The target is bacterial translation initiation factor IF-3, which binds the small ribosomal subunit as protein synthesis begins.

Target sequence: MARERSLDLVEVSPNSDPPVCRIMDYGKYKFDQEKKQRIAKKNQHVTQIKEIRFQVGIDDHDYHVKLKHIKEFLEKKDKVRIFLRLRGRELAHKEFATTLMEKIANDLASVGQVDSEAKFMDKTAIMVISPKK

Starting binder, an 88-residue miniprotein: SPPLLEALEYISEQPLPEGESRIALWFPPGVDPEEVYDELERLAREHGADPVITSYLKFFGGEVFRVFELDFEKKVPSPRDVVEFLAQ

Folding the sequences together gives this model.
Amino acid sequence: MARERSLDLVEVSPNSDPPVCRIMDYGKYKFDQEKKQRIAKKNQHVTQIKEIRFQVGIDDHDYHVKLKHIKEFLEKKDKVRIFLRLRGRELAHKEFATTLMEKIANDLASVGQVDSEAKFMDKTAIMVISPKK
Amino acid sequence: SPPLLEALEYISEQPLPEGESRIALWFPPGVDPEEVYDELERLAREHGADPVITSYLKFFGGEVFRVFELDFEKKVPSPRDVVEFLAQ
Repeated sequence: MARERSLDLVEVSPNSDPPVCRIMDYGKYKFDQEKKQRIAKKNQHVTQIKEIRFQVGIDDHDYHVKLKHIKEFLEKKDKVRIFLRLRGRELAHKEFATTLMEKIANDLASVGQVDSEAKFMDKTAIMVISPKK
Repeated sequence: SPPLLEALEYISEQPLPEGESRIALWFPPGVDPEEVYDELERLAREHGADPVITSYLKFFGGEVFRVFELDFEKKVPSPRDVVEFLAQ
């Protein structure tokens, strides 16, 4: 039973077909990994890209909750990839996506910088924000 | 999708730590992240929840995983209840 942190409650067998998720004894699995990764610990941090999705019609509360998560990721020196998926009638109004992406970039300007401007891939707008410095 | 639903059903049968509002689901990297997002949002809405869902790749045990973190802004009864809730 995993007794440390809930963040790592579930482990999957990546070689299964179909894939199988299962809960593992995280303490034992983490211990074996620390023995294998001792040298990697000296580098302290491996930059990750955190991916988070927004919707055009997001209400103000949900927007700021997600923004808080993004700020935390940027403070940890991770990049954030922001996805905005257009659905239904929104596909005819790409300006809604552009407006939201600009708002996000402006609201994060104190802690991050746009690494890749918003661009569209079919039904999705994608923007990458990196931490400052 | 059938592989995601099978994974959620398997998780629902396992014990989970209590008292947390955040759950991590680990998948092999071949899963379609948009499909997983859609399914997780659907299941959460069916049960009256709207978690913040974040994904990233994590190297662990010599293998790469796609991790989805669900953060329930409001505290739910327990992570076990949430996983069982999502596995329906």

The site centers on a target strand running from Ile49 to Arg53, flanked by Arg85, Arg87 and a helix bearing Asp62, His69 and Phe73. The binder's third strand pairs with that strand, Ser55 to target Glu51, while its second helix offers Glu34, Asp38 and Glu41 to the arginines. All structures and outcomes here are computed, and none comes from an assay.

Mutations are always in the binder. Each trial is compared with the reference, the best design so far.

## Trial 1: L5R

Leu5, in the binder's first helix, has no steady target contact. The predicted effect of L5R is inconsequential, and it is not kept. Arg5 also finds no partner, which probably explains the indifference, although binder Glu73 stops packing on target His61.

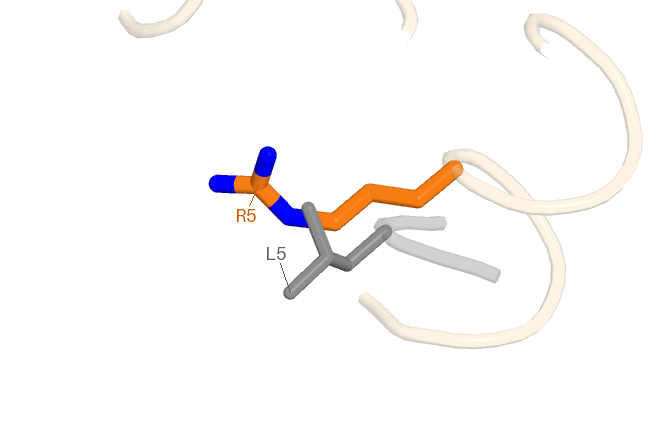
L5R, with the old side chain gray and the new one orange; target residues, blue in these close-ups, are too distant to appear. Each close-up shows one of several predicted models, with close polar atoms joined by dashes; the text goes by what most predictions agree on, which may be fewer bonds.

## Trial 2: E20L

Here E20L is examined, at a second-strand glutamate with no persistent target contact. Predicted binding is essentially unaffected, and the reference stands. The binder shifts, but Leu20 finds no surface to bury itself against.

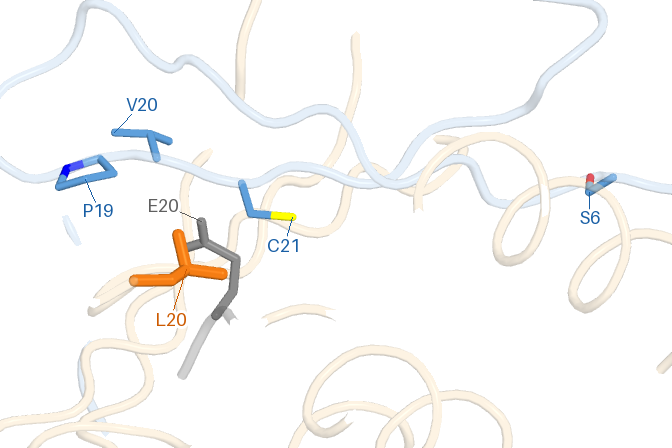
E20L with target Ser6, Pro19, Val20 and Cys21.

## Trial 3: D38E

Binder Asp38 forms salt bridges with target Arg53, Arg85 and Arg87. With D38E present, the modelled grip holds about steady, and Asp38 stays. The longer glutamate only grazes Arg85 and Arg87. As the pose adjusts, binder Phe27 gains target Leu7, perhaps compensating, while binder Glu73 loses its packing on His61.

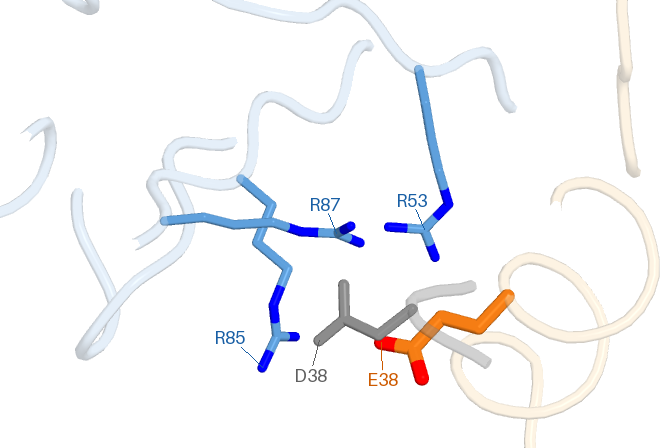
D38E with target Arg53, Arg85 and Arg87.

## Trial 4: P17V

Pro17, in the binder's first strand, makes no lasting target contact. P17V proves inconsequential in the prediction and is set aside. Despite a shift in pose, Val17 likewise stays clear of the target.

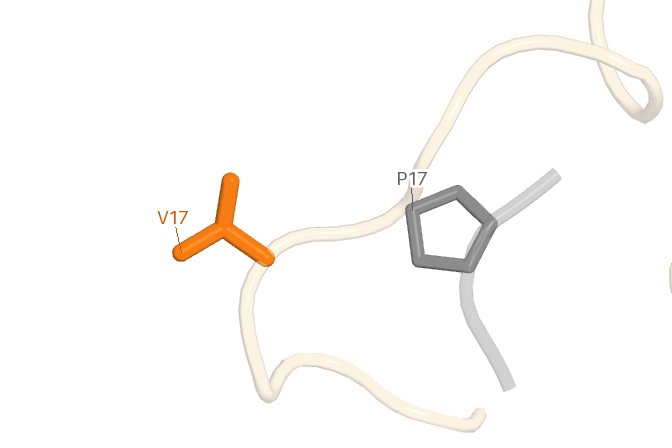
P17V, with no target residue close enough to draw.

## Trial 5: A24I/W26R/T54M

In the binder's second strand, Ala24 has no steady contact and Trp26 brushes target Cys21; in the third, Thr54 packs on target Lys50 and Phe73. A24I/W26R/T54M diminishes predicted binding and is discarded. No reliable pose emerges, so new contacts cannot be assigned. Added bulk or a buried charge could disturb the binder's sheet, but no single mutation can be blamed.

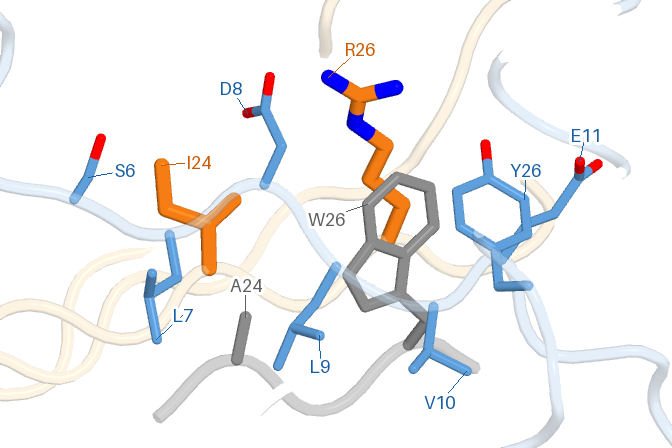
W26R and A24I with target Ser6 through Glu11 and Tyr26.

## Trial 6: S12V

Ser12, in the binder's first strand, has no stable partner on the target. With S12V, the predicted hold tightens, and this variant becomes the reference. Val12 packs on target Val20 in a shifted pose. Valine suits strands and probably supplies a nonpolar contact that serine could not.

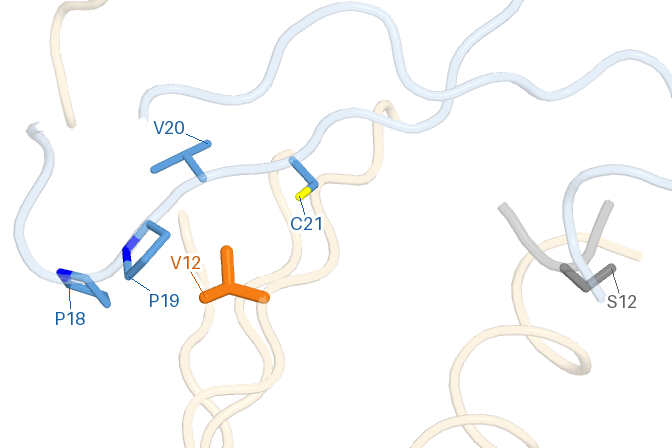
S12V with target Pro18, Pro19, Val20 and Cys21.

## Trial 7: D38N/F59I/F65V

Binder Asp38 bridges the three target arginines, third-strand Phe59 grazes target Asn43 and Gln44, and fourth-strand Phe65 has no steady contact. The computed verdict on D38N/F59I/F65V is detrimental, so it is dropped.

Asn38 retains only a hydrogen bond to Arg53, Ile59 loses contact, and Val65 skims target Arg22. The binder moves, gaining contacts with target Leu7 and Leu9 but losing Ile11's packing on target Ile23. Since D38E gave up the salt bridges harmlessly, the lost charge or smaller aromatic replacements may matter more, though these are not separated.

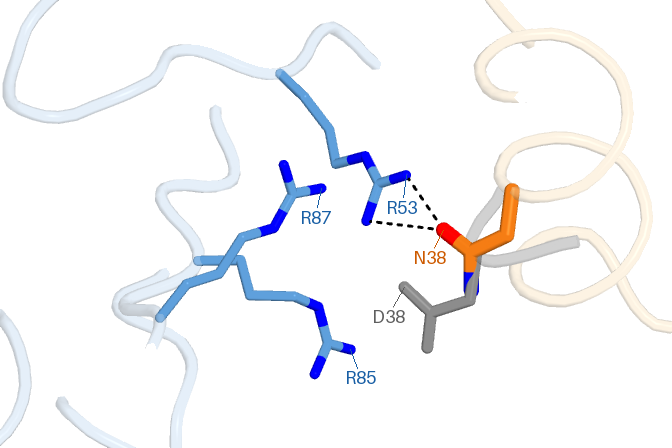
D38N with target Arg53, Arg85 and Arg87.

## Trial 8: Y10I/I53W/D71N

Here Y10I/I53W/D71N is examined. Binder Tyr10 packs on target Val20 and Arg22 and hydrogen-bonds to the latter, loop residue Ile53 lightly touches target Glu51 through Arg53, and fourth-strand Asp71 hydrogen-bonds to target His69. Predicted binding is greatly diminished, and the reference is unchanged.

Ile10 only grazes Arg22, Trp53 adds no real packing, and Asn71 rests on His69 without the hydrogen bond. In the shifted pose, binder Glu41 bonds to target Gln55, but binder Leu57 loses its backbone hydrogen bond to target Gln48. Any of the three mutations could contribute.

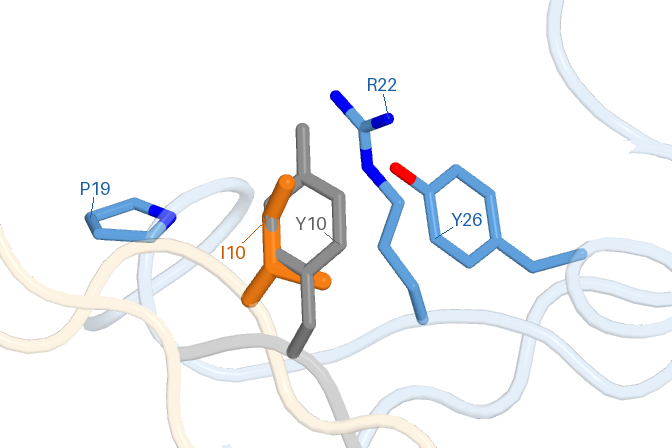
Y10I with target Pro19, Arg22 and Tyr26.

## Trial 9: V52E

Val52, in the loop before the binder's third strand, packs on target Lys66 and His69. With V52E, the modelled hold loosens, and valine is retained. Glu52 keeps both contacts and adds a salt bridge to Lys66, yet the binder shifts and loses the Ile11 contact with target Ile23 and the Leu57 bond to target Gln48. The ion pair apparently does not repay placing a charge in this packed position.

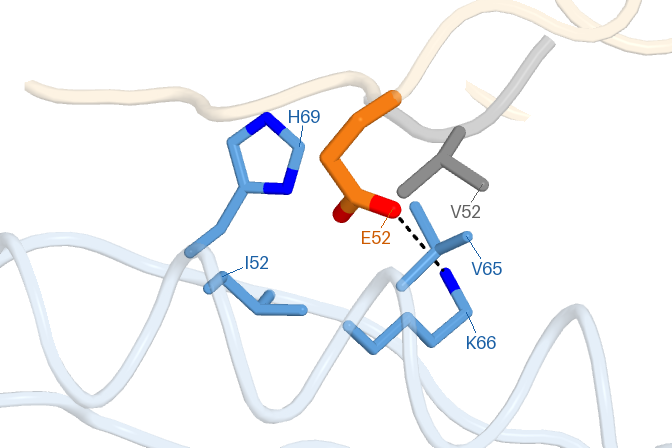
V52E with target Ile52, Val65, Lys66 and His69.

## Trial 10: T54V

Binder Thr54 lies against target Lys50 and Phe73. T54V is predicted to be beneficial and enters the reference. Val54 keeps both neighbors and adds target Ile52, while a shift brings binder Phe60 onto target Gln33. Replacing a hydroxyl with a methyl preserves the branched shape and likely suits this nonpolar patch better.

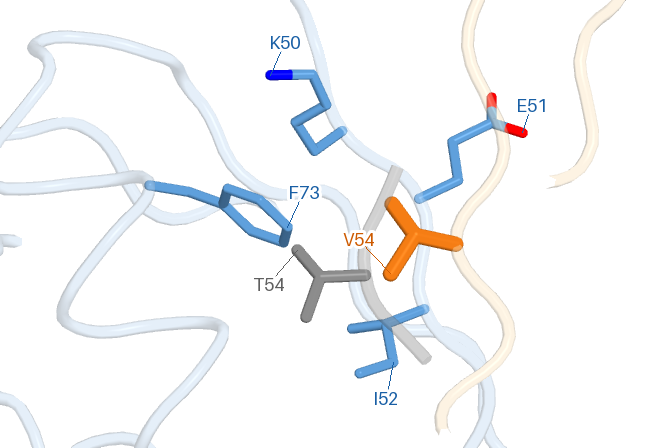
T54V with target Lys50, Glu51, Ile52 and Phe73.

## Trial 11: P15V

Here P15V is examined, at a first-strand proline with no steady target contact. Predicted binding is diminished, and Pro15 stays. Val15 packs on target Pro14 and Pro19, but in a different binding arrangement. The new contacts do not explain the decline; proline may help by restraining the backbone.

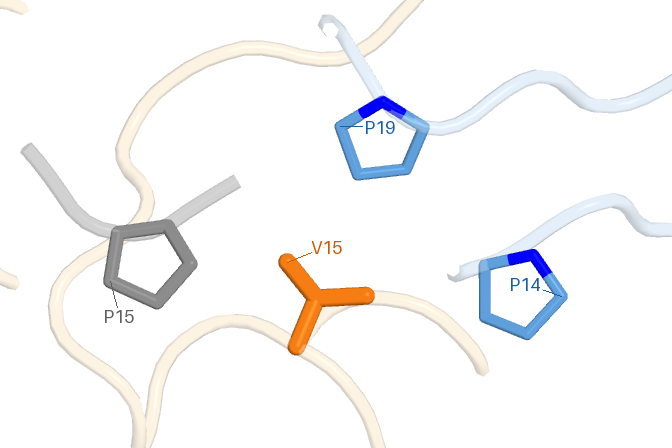
P15V with target Pro14 and Pro19.

## Trial 12: I53F

Binder Ile53 makes only glancing contact with target Glu51 and Ile52. With I53F, the predicted hold loosens sharply, and the variant is rejected. Phe53 merely skims target Ile52 and Arg53. Binder Glu34 gains packing on target Arg85, but Leu57's bond to Gln48 disappears, as it did in the variant containing Trp53. An aromatic ring here may displace the adjoining strand.

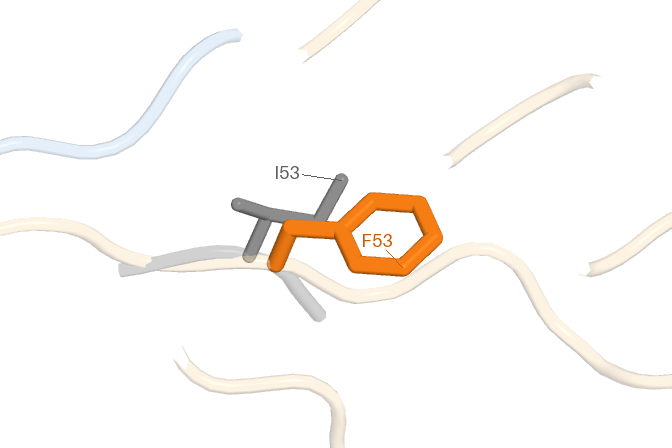
I53F, with no target residue near enough to appear.

## Trial 13: E6N

Glu6, in the binder's first helix, has no regular target contact. The computed effect of E6N is negligible, so the reference stands. The pose shifts, but Asn6 is also unengaged, suggesting that this charge matters little.

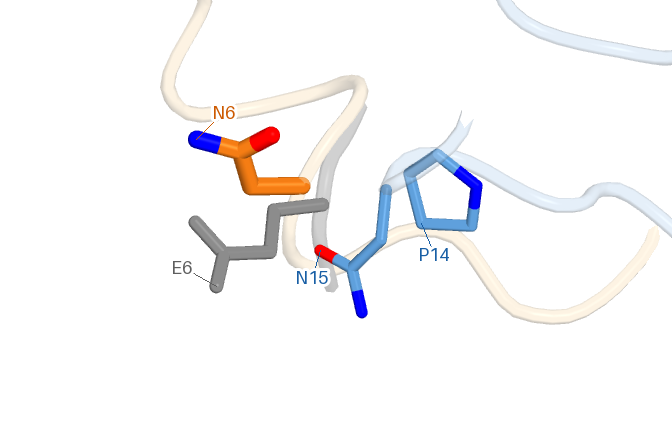
E6N with target Pro14 and Asn15.

## Trial 14: E6M

Here E6M is examined at the same unengaged glutamate. Predicted binding is about the same, and Glu6 remains. After a shift, Met6 just reaches target Pro14, probably too lightly to matter.

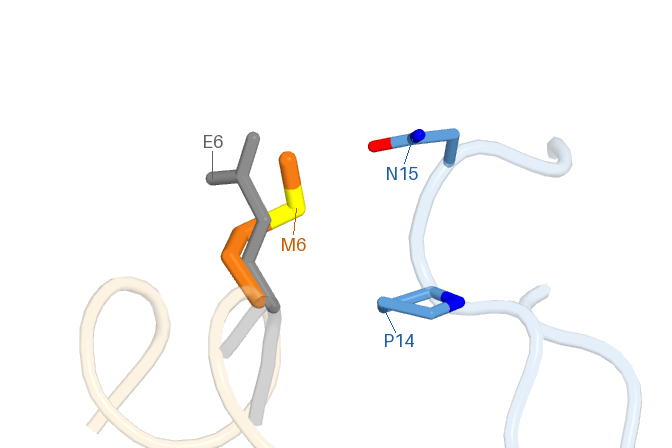
E6M with target Pro14 and Asn15.

## Trial 15: F60K

Phe60, in the binder's third strand, packs on target Tyr29, Lys30 and Gln33. With F60K, the modelled grip weakens greatly, and phenylalanine is kept. Lys60 has no steady contact, and the binder docks differently. Losing the ring and bringing a positive charge toward a lysine-rich stretch are both plausible causes.

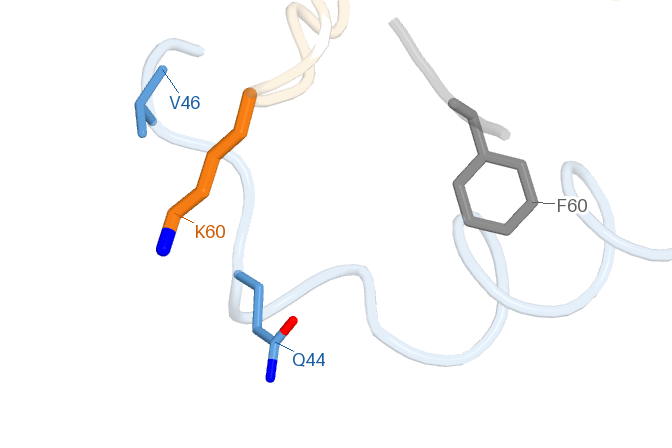
F60K with target Gln44 and Val46.

## Trial 16: D50R

Binder Asp50, in the loop before the third strand, lies close to the like-charged target Asp62. D50R is beneficial in the prediction and becomes the reference. Arg50 forms salt bridges with target Asp59 and Asp62, although the accompanying shift costs Phe60 its contact with Gln33. Relief of the repulsion probably contributes, and the new ion pairs may also help.

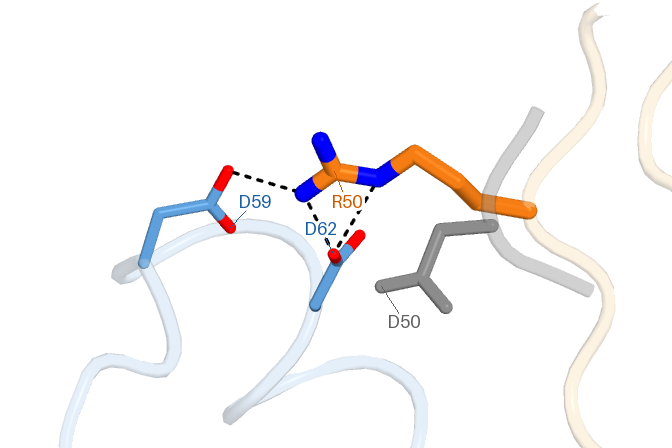
D50R with target Asp59 and Asp62.

## Trial 17: R50E/D71Y/E73K

Here R50E/D71Y/E73K is examined. Binder Arg50 bridges target Asp59 and Asp62, Asp71 hydrogen-bonds to target His69, and loop residue Glu73 hydrogen-bonds to target His61. Predicted binding is enhanced, and all three mutations are carried forward.

Glu50 packs on target Val65 and hydrogen-bonds to His69, Tyr71 lies against His69, and Lys73 has no steady partner. The shift also settles binder Pro51 on target Asp62 and Val65. Position 50 therefore need not be positive: glutamate apparently avoids the repulsion by reaching elsewhere. Broader packing along the target helix may explain the gain, which cannot be assigned to one mutation.

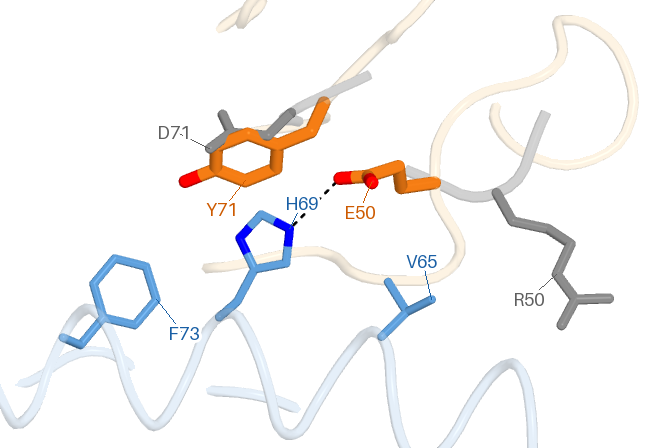
R50E and D71Y with target Val65, His69 and Phe73.

## The resulting design

The best design overall carries S12V/D50E/T54V/D71Y/E73K. It is predicted to bind far better than the starting binder, with a confidently modelled interface.

Final sequence: SPPLLEALEYIVEQPLPEGESRIALWFPPGVDPEEVYDELERLAREHGAEPVIVSYLKFFGGEVFRVFELYFKKKVPSPRDVVEFLAQ

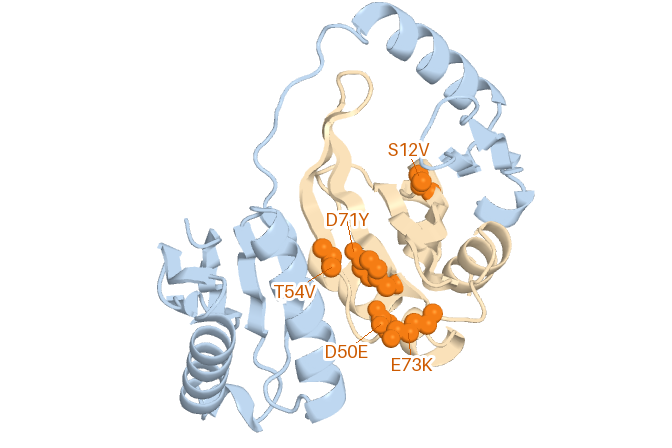
The final complex, with the target pale blue, the binder pale orange and side chains that differ from the start as orange spheres.

## What the target wants

The predictions favor a strand paired with the target at Glu51, through binder Ser55 and supported by Tyr37 and Arg66. Beside it, compact nonpolar side chains suit binder positions 52 and 54, facing target Lys66, His69, Ile52 and Phe73. Binder Glu50, Pro51 and Tyr71 extend the packing along the target helix, although their contributions are not separated.

Acidic binder residues at 34, 38 and 41 complement the target's arginines, with either aspartate or glutamate tolerated at 38. In the first strand, binder Glu9 pairs with target Lys28 and Tyr10 packs on target Met24. Valine at 12 and phenylalanine at 60 are favored over serine and lysine respectively, though neither is among the final model's firm contacts.

The predictions argue against an acid close to target Asp62, glutamate at binder position 52, an aromatic ring at 53, valine in place of Pro15, and lysine in place of Phe60.